Designing a minibinder against a CdiI immunity protein

An isoleucine sits on a strand of this target, a branched, oily side chain at a site otherwise rich in charged and polar groups. The target is a CdiI immunity protein domain-containing protein from Alphaproteobacteria, possibly just one domain of it, and the binder is a helical miniprotein of 90 residues. Every structure and binding effect described here is computed rather than measured.

Target sequence: MKLYRDEHNDPRAEAEGDLAILAAYLESDVQEDKEAAIELLQFLERKHGERIGNAYSITFDDKYVSIEPLHDAEGVQKIGRNIFFQAVEAWIVFISD

Starting binder: QESAKEKLKRLSKEYHKAYLLLRDLRDFATPDDAEIIRTILSYMSKFRKFQRGYQTADDEDEKEKAFEEMEKLVEKIVEELEKLIESIKQ

Computed backbone of the complex, before any changes:
């Protein structure tokens, strides 16, 4: 996953394949909100929770993180918990710089 | 009849569309537009705080107030974006 700031200093994420929705989620629904990102890690640890964001809805269970586009429920994708943890932790470090 | 969850999704989508529009418009802005842009960014920051506050609040009055603030902020953001568009057209 590639993290960078654009010409307006807005944080961006790029990834391919199964990680593309995760990159889009971080960029659209977390952005610079560190408290929101920390809360996602709490939901992950508890294996329970839901948040409605700007472009996606996200839910947590004991195996997966499910990311669903608000405009297309059939677009839901499941992300492994360890992959999600690593991505969010990297994002928190990135937006804290 | 729109549920609270559906209304939250609708307002969140409206905010996101405004965010993407601002990001596109900034490529055409001049230094004369800096105050309008700063104002929009301030409203957007407040919207996100109320959006998260709505979902974490335990008290129904706090939830309703957050929802009202989110609606007001989306309207203000759209109004300022219209001003920015007019300024860029000049």
């Amino acid at each position: 996953m590639k993290l960078y700031r654009d010409e307006h200093n807005d944080p961006r994420a790029e990834a391919e394949g199964d990680l593309a929705i995760l990159a889009a989620y971080l960029e659209s629904d977390v952005q610079e909100d560190k408290e929101a990102a920390i809360e996602l890690l709490q939901f992950l640890e508890r294996k329970h929770g839901e948040r409605i964001g700007n472009a996606y809805s996200i839910t947590f269970d004991d195996k997966y993180v499910s990311i669903e586009p608000l405009h297309d429920a059939e677009g839901v994708q499941k992300i492994g918990r360890n992959i999600f943890f690593q991505a969010v932790e990297a994002w928190i470090v990135f937006i804290s710089d | 009849q729109e549920s609270a969850k559906e209304k939250l999704k609708r307002l969140s989508k409206e905010y996101h569309k405004a965010y993407l529009l601002l990001r596109d418009l900034r490529d055409f802005a001049t230094p004369d537009d800096a105050e309008i842009i700063r104002t929009i960014l301030s409203y957007m920051s407040k919207f996100r705080k109320f959006q998260r506050g709505y979902q974490t609040a335990d008290d129904e009055d706090e939830k309703e107030k957050a929802f009202e603030e989110m609606e007001k902020l989306v309207e203000k953001i759209v109004e300022e974006l219209e001003k920015l568009i007019e300024s860029i057209k000049q």

The isoleucine is the target's I52, and the binder's K5, L8 and K9 gather around it from the first helix. That helix continues past the target's G53 and N54, then Q31 and E27, and reaches as far as H8. From the second helix, the binder's R48 hydrogen bonds to the target's Q31, R52 pairs with the acidic D33 and E35, and Q55 hydrogen bonds to the backbone of I52.

Each design makes substitutions in the binder and is compared with its parent, the best design up to that point.

K5F together with R52K gives a predicted loss. In the parent, K5 forms a salt bridge with the target's E50 and lies against I52, while R52 pairs with D33 and E35. Phenylalanine gives up the charge, and lysine offers fewer hydrogen bond donors than arginine. Either could matter, but the complex cannot be modelled reliably enough to show new contacts.

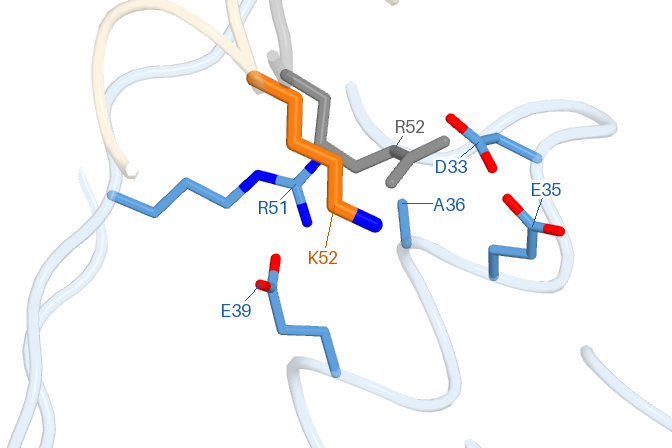
R52K near the target's D33, E35, A36 and E39, with the old side chain in gray, the new one in orange and target residues in blue. Throughout, dashed lines are the polar contacts of just the one model drawn; the text follows the consensus of the predictions, so the two can differ.

F47Y leaves predicted binding about level. The binder's F47, on the second helix, has no consistent contact with the target, and tyrosine only grazes N54. The added hydroxyl seems to find little to do, and the parent stays.

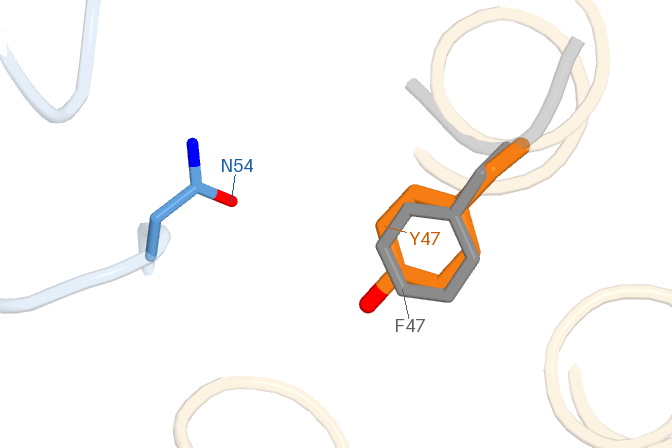
F47Y with the target's N54.

With S12F, the prediction is again essentially unchanged. The binder's serine hydrogen bonds to the backbone of the target's G53, whereas phenylalanine rests against I52 and G53, and the binder's Q55 stops packing against I52. New packing may roughly offset what is given up. The substitution is not kept.

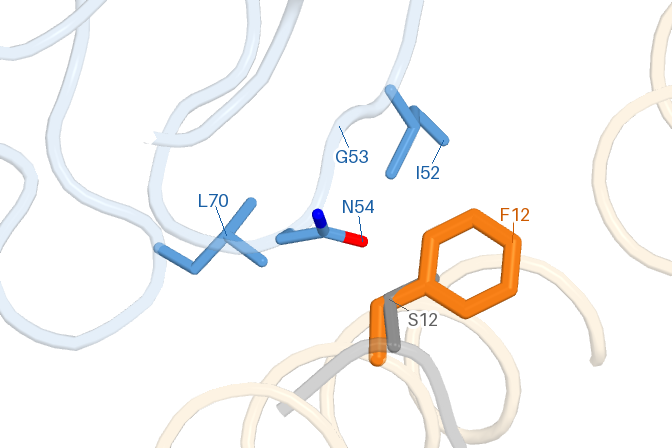
S12F beside the target's I52, G53, N54 and L70.

Pairing K5R with Q55P brings a predicted loss, with no dependable model of the complex. Arginine could in principle preserve the salt bridge to the target's E50. Proline, however, lacks the side-chain amide that Q55 offers to the backbone of I52, and it tends to disrupt helices. That makes it a plausible suspect, though the two effects cannot be separated.

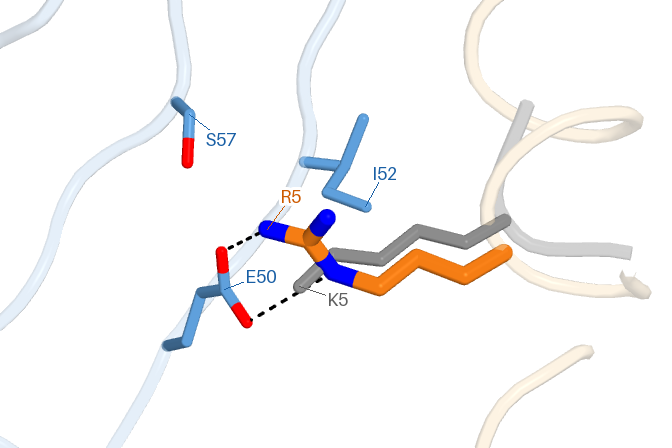
K5R near the target's E50, I52 and S57.

K5L and Y15R together also come out as a predicted loss. Leucine cannot form the salt bridge with the target's E50, and arginine replaces a ring that lies against N54 with a flexible, charged chain. The placement of the binder is again uncertain. Each of these replacements of K5 has company, so none proves that the lysine is required.

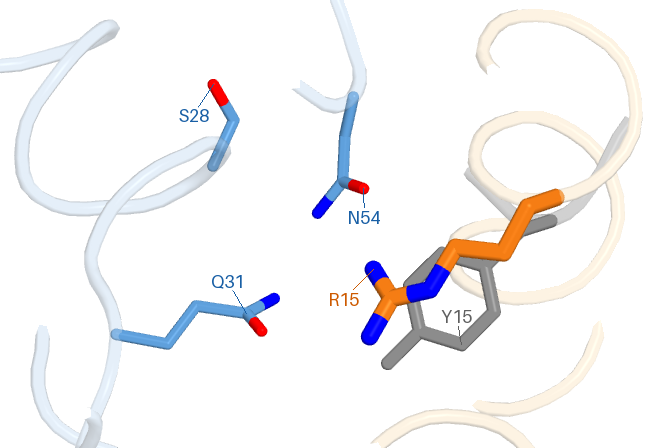
Y15R near the target's S28, Q31 and N54.

K9E makes no appreciable difference to predicted binding. Glutamate leans on the target's I52 and L70 just as lysine does, and the binder's K13 picks up a hydrogen bond to the backbone of L70. Since the charge can be reversed, the carbon stem of the side chain probably matters more here than its tip. K9 stays.

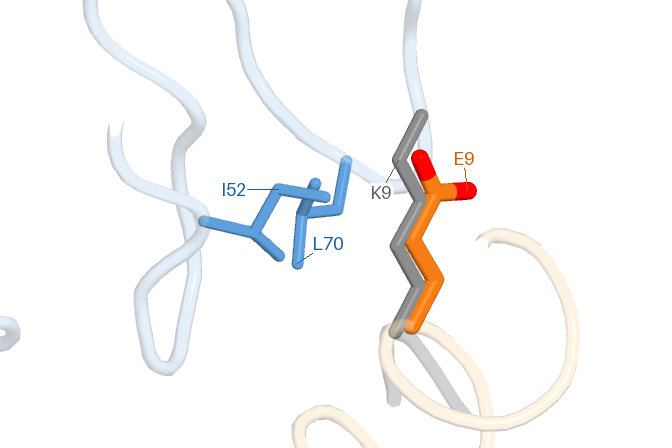
K9E against the target's I52 and L70.

For R26K, the computed result is a tie with the parent. Both side chains, far along the first helix, touch the target's H8, and lysine adds a salt bridge to D10. Exposed ion pairs compete with water and are often worth little, which may be the case here. The starting binder remains the parent.

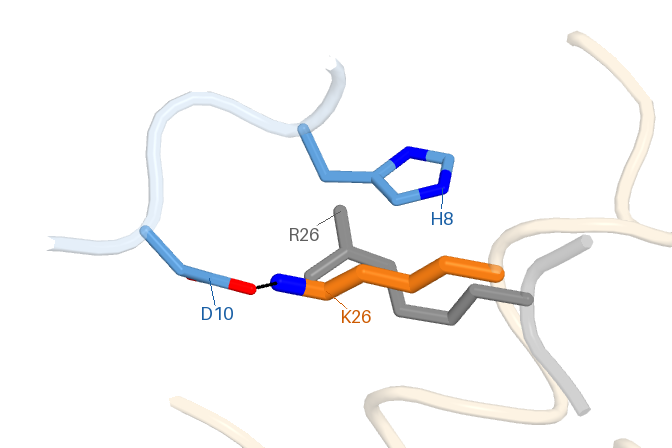
R26K with the target's H8 and D10.

R48M produces a large predicted gain. Arginine hydrogen bonds to the target's Q31, while methionine packs against both Q31 and V30. A flexible, uncharged side chain likely suits the valine and the carbon portion of the glutamine, and it costs less to take out of water. The binder's H16 loses touch with S28, but this design becomes the parent.

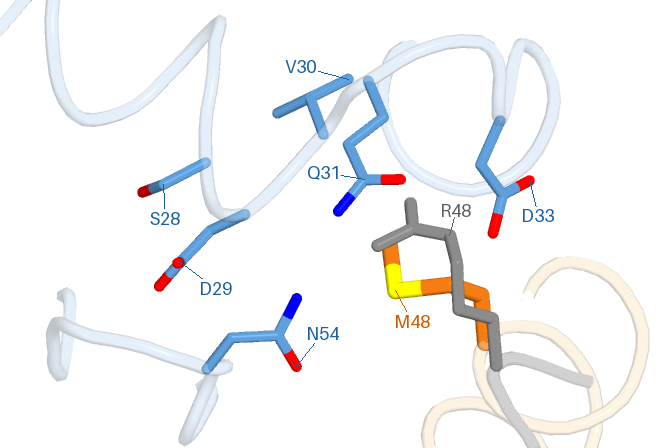
R48M among the target's D29, V30, Q31 and D33.

Combining R23Y with R52H leads to a large predicted loss. In this parent, R23 pairs with the target's E27, although it also sits near the positive R12, and R52 forms salt bridges with D33, E35 and E39. Tyrosine is neutral, and histidine is short and mostly uncharged, so the design probably forfeits charge pairing on both helices. No trustworthy arrangement emerges to show which matters more.

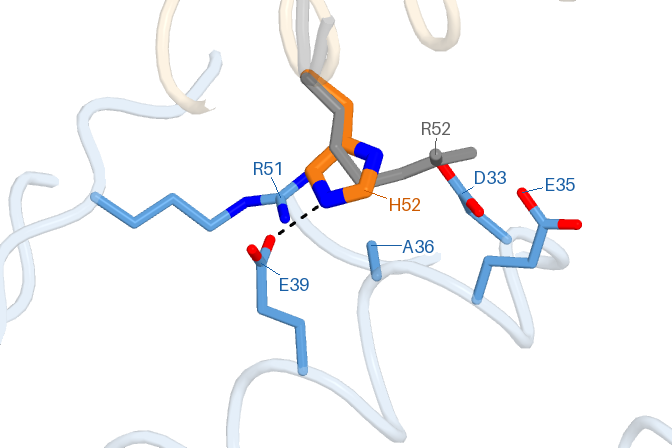
R52H near the target's D33, E35, A36 and E39.

The outcome of S12A is a large predicted loss. The binder's serine only brushes the target's G53 and N54 in this parent, and alanine packs against N54. The contacts do not explain a drop of this size. Losing the hydroxyl is an incomplete answer too, since phenylalanine lacks one and is tolerated in the starting binder.

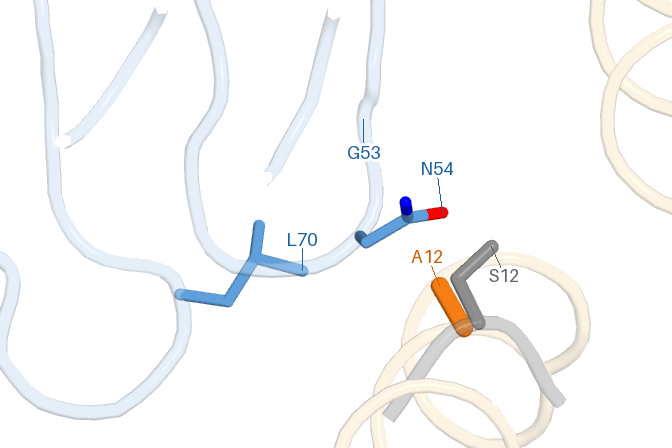
S12A beside the target's G53, N54 and L70.

Q55N yields a predicted gain. Asparagine, one carbon shorter, keeps the hydrogen bond to the backbone of the target's I52 and packs against R51 instead of I52. Elsewhere in the binder, S12 regains its bond to the G53 backbone, H16 returns to S28, and R52 settles against D33 while losing its salt bridge to E35. The shorter amide may let both helices seat better, and it is carried forward.

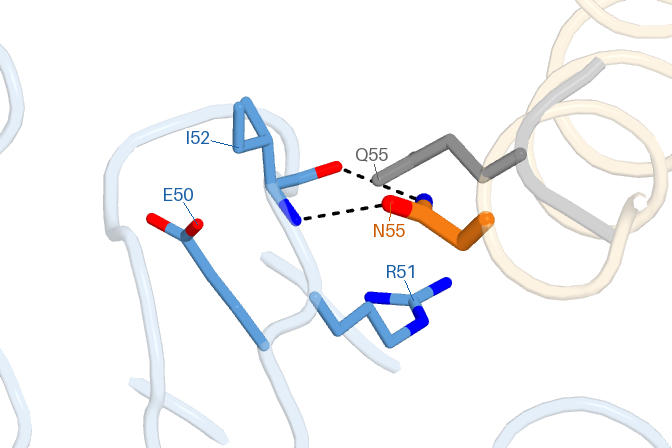
Q55N along the target's E50, R51 and I52.

Y19W with R26K scores a predicted gain. On the first helix, tyrosine touches only the target's Q31, while the broader tryptophan ring also covers E27 and S28, and the binder's H16 comes away from S28. At position 26, arginine in this parent and lysine both touch H8 and pair with D10. The wider packing is an appealing explanation, especially as R26K is neutral in the starting binder, but Y19W is never tested alone. Both enter the parent.

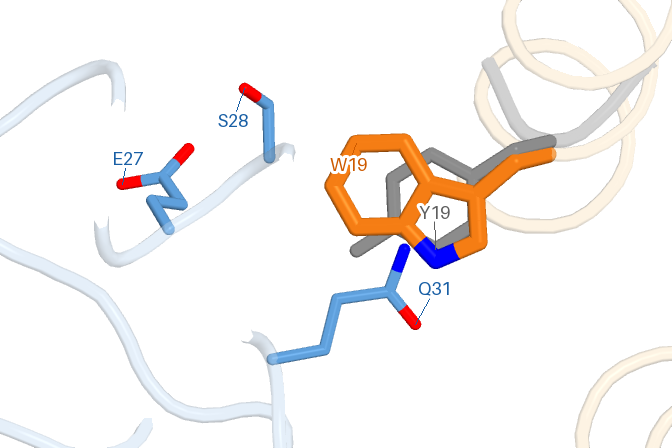
Y19W over the target's E27, S28 and Q31.

Making M48Q and N55I at once results in a large predicted loss, and the binder has no convincing position on the target. Glutamine puts a polar group in place of the methionine, which in this parent rests on the target's D33. Isoleucine has no side-chain donor for the backbone of I52. Either change, or both, could be responsible.

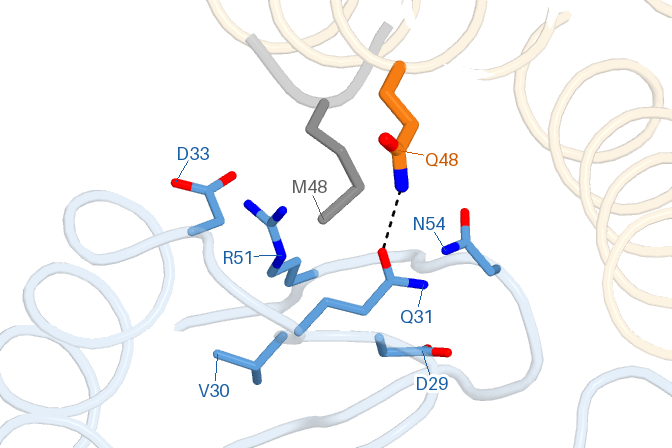
M48Q near the target's V30, Q31, D33 and N54.

K83A is neutral in the prediction. The position lies on the binder's third helix, and neither lysine nor alanine makes a lasting contact with the target. With nothing altered at the interface, little change is expected, and the parent keeps its lysine.

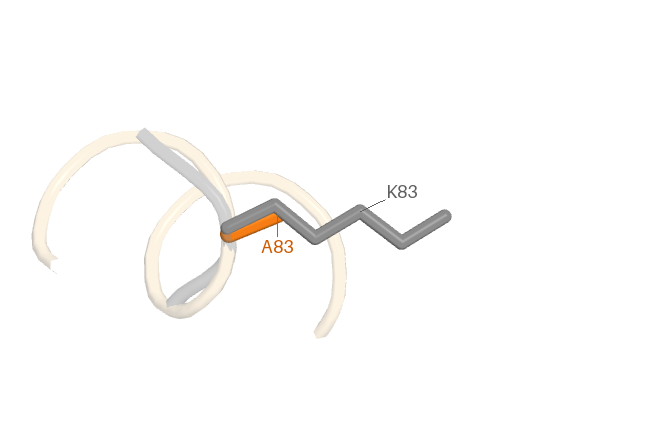
K83A, with no target residue close enough to be drawn.

A single substitution, N55F, causes a large predicted loss. The ring packs against the target's R51 and I52, but the hydrogen bond to the I52 backbone disappears. The binder's Q51 also loses a hydrogen bond to the target's R51, R52 stops packing against D33, and M48 shifts from D33 to Q31. Extra nonpolar surface apparently cannot stand in for the polar contacts along this strand.

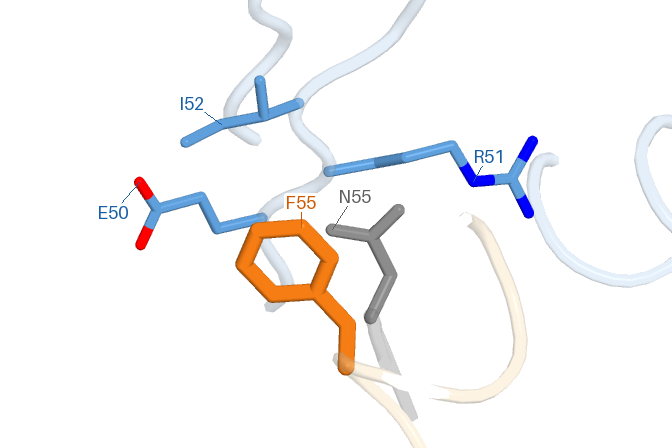
N55F along the target's E50, R51 and I52.

N55S likewise shows a large predicted loss. Serine still touches the target's R51 but makes no bond to the I52 backbone, perhaps because it is too short. The binder's Q51 again loses its bond to R51, and S12 leaves N54, while M48 picks up V30 and Q31. With a large ring and a small hydroxyl dropping the same hydrogen bonds, the likely requirement is an amide that reaches the strand, as both glutamine and asparagine do.

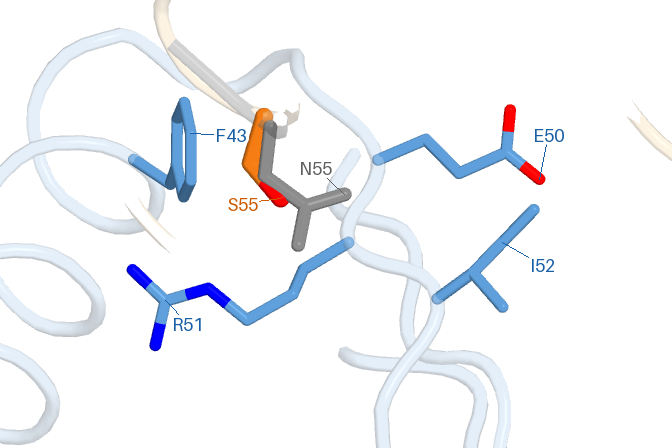
N55S near the target's F43, E50, R51 and I52.

K13M plus L41K delivers a predicted gain. On the first helix, K13 touches the target's L70, and methionine extends that contact to H71. On the second, L41 has no regular partner, and lysine only just reaches the target's D10. The binder's M48 also moves from D33 back to V30 and Q31. Better nonpolar packing on the L70 loop and a weak attraction to D10 are both plausible, and this design cannot tell them apart. Both substitutions are kept.

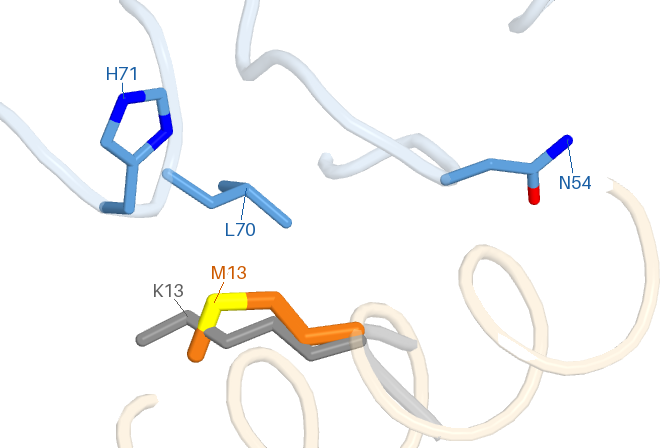
K13M with the target's N54, L70 and H71.

That design is the best overall. It carries K13M, Y19W, R26K, L41K, R48M and Q55N, has a confidently modelled interface, and represents a large predicted gain over the starting binder.

Final binder: QESAKEKLKRLSMEYHKAWLLLRDLKDFATPDDAEIIRTIKSYMSKFMKFQRGYNTADDEDEKEKAFEEMEKLVEKIVEELEKLIESIKQ

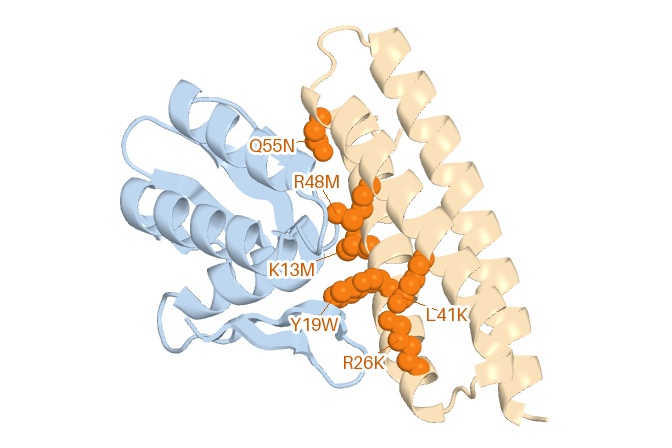
The final complex, with the target in pale blue, the binder in pale orange and the side chains that differ from the start as orange spheres.

For this target, the predictions most clearly favor two features of the binder's second helix. Position 48 does best with a flexible nonpolar side chain, methionine, against the target's V30 and Q31. Position 55 does best with a short amide, asparagine, bonded to the backbone of I52, with the neighboring Q51 bonding to the target's R51 and N54.

Along the first helix, the favored design surrounds the target's I52 with K5, L8 and K9, sets S12 against the G53 backbone, and lays Y15 and H16 on N54. It also places methionine at 13 against L70 and H71, and tryptophan at 19 across E27, S28 and Q31, although each arrives with a second substitution. Positive side chains meet the target's acids: K5 with E50, R23 with E27, K26 with D10, and R52 with D33, E35 and E39. Support for keeping K5, R23 and R52 comes only from paired changes, while arginine and lysine look interchangeable at 26.

The predictions are largely indifferent to glutamate at binder position 9, tyrosine at 47 and alanine at 83. They argue against alanine at 12, and against trading the amide at 55 for a side chain that leaves the target's strand without its hydrogen bond.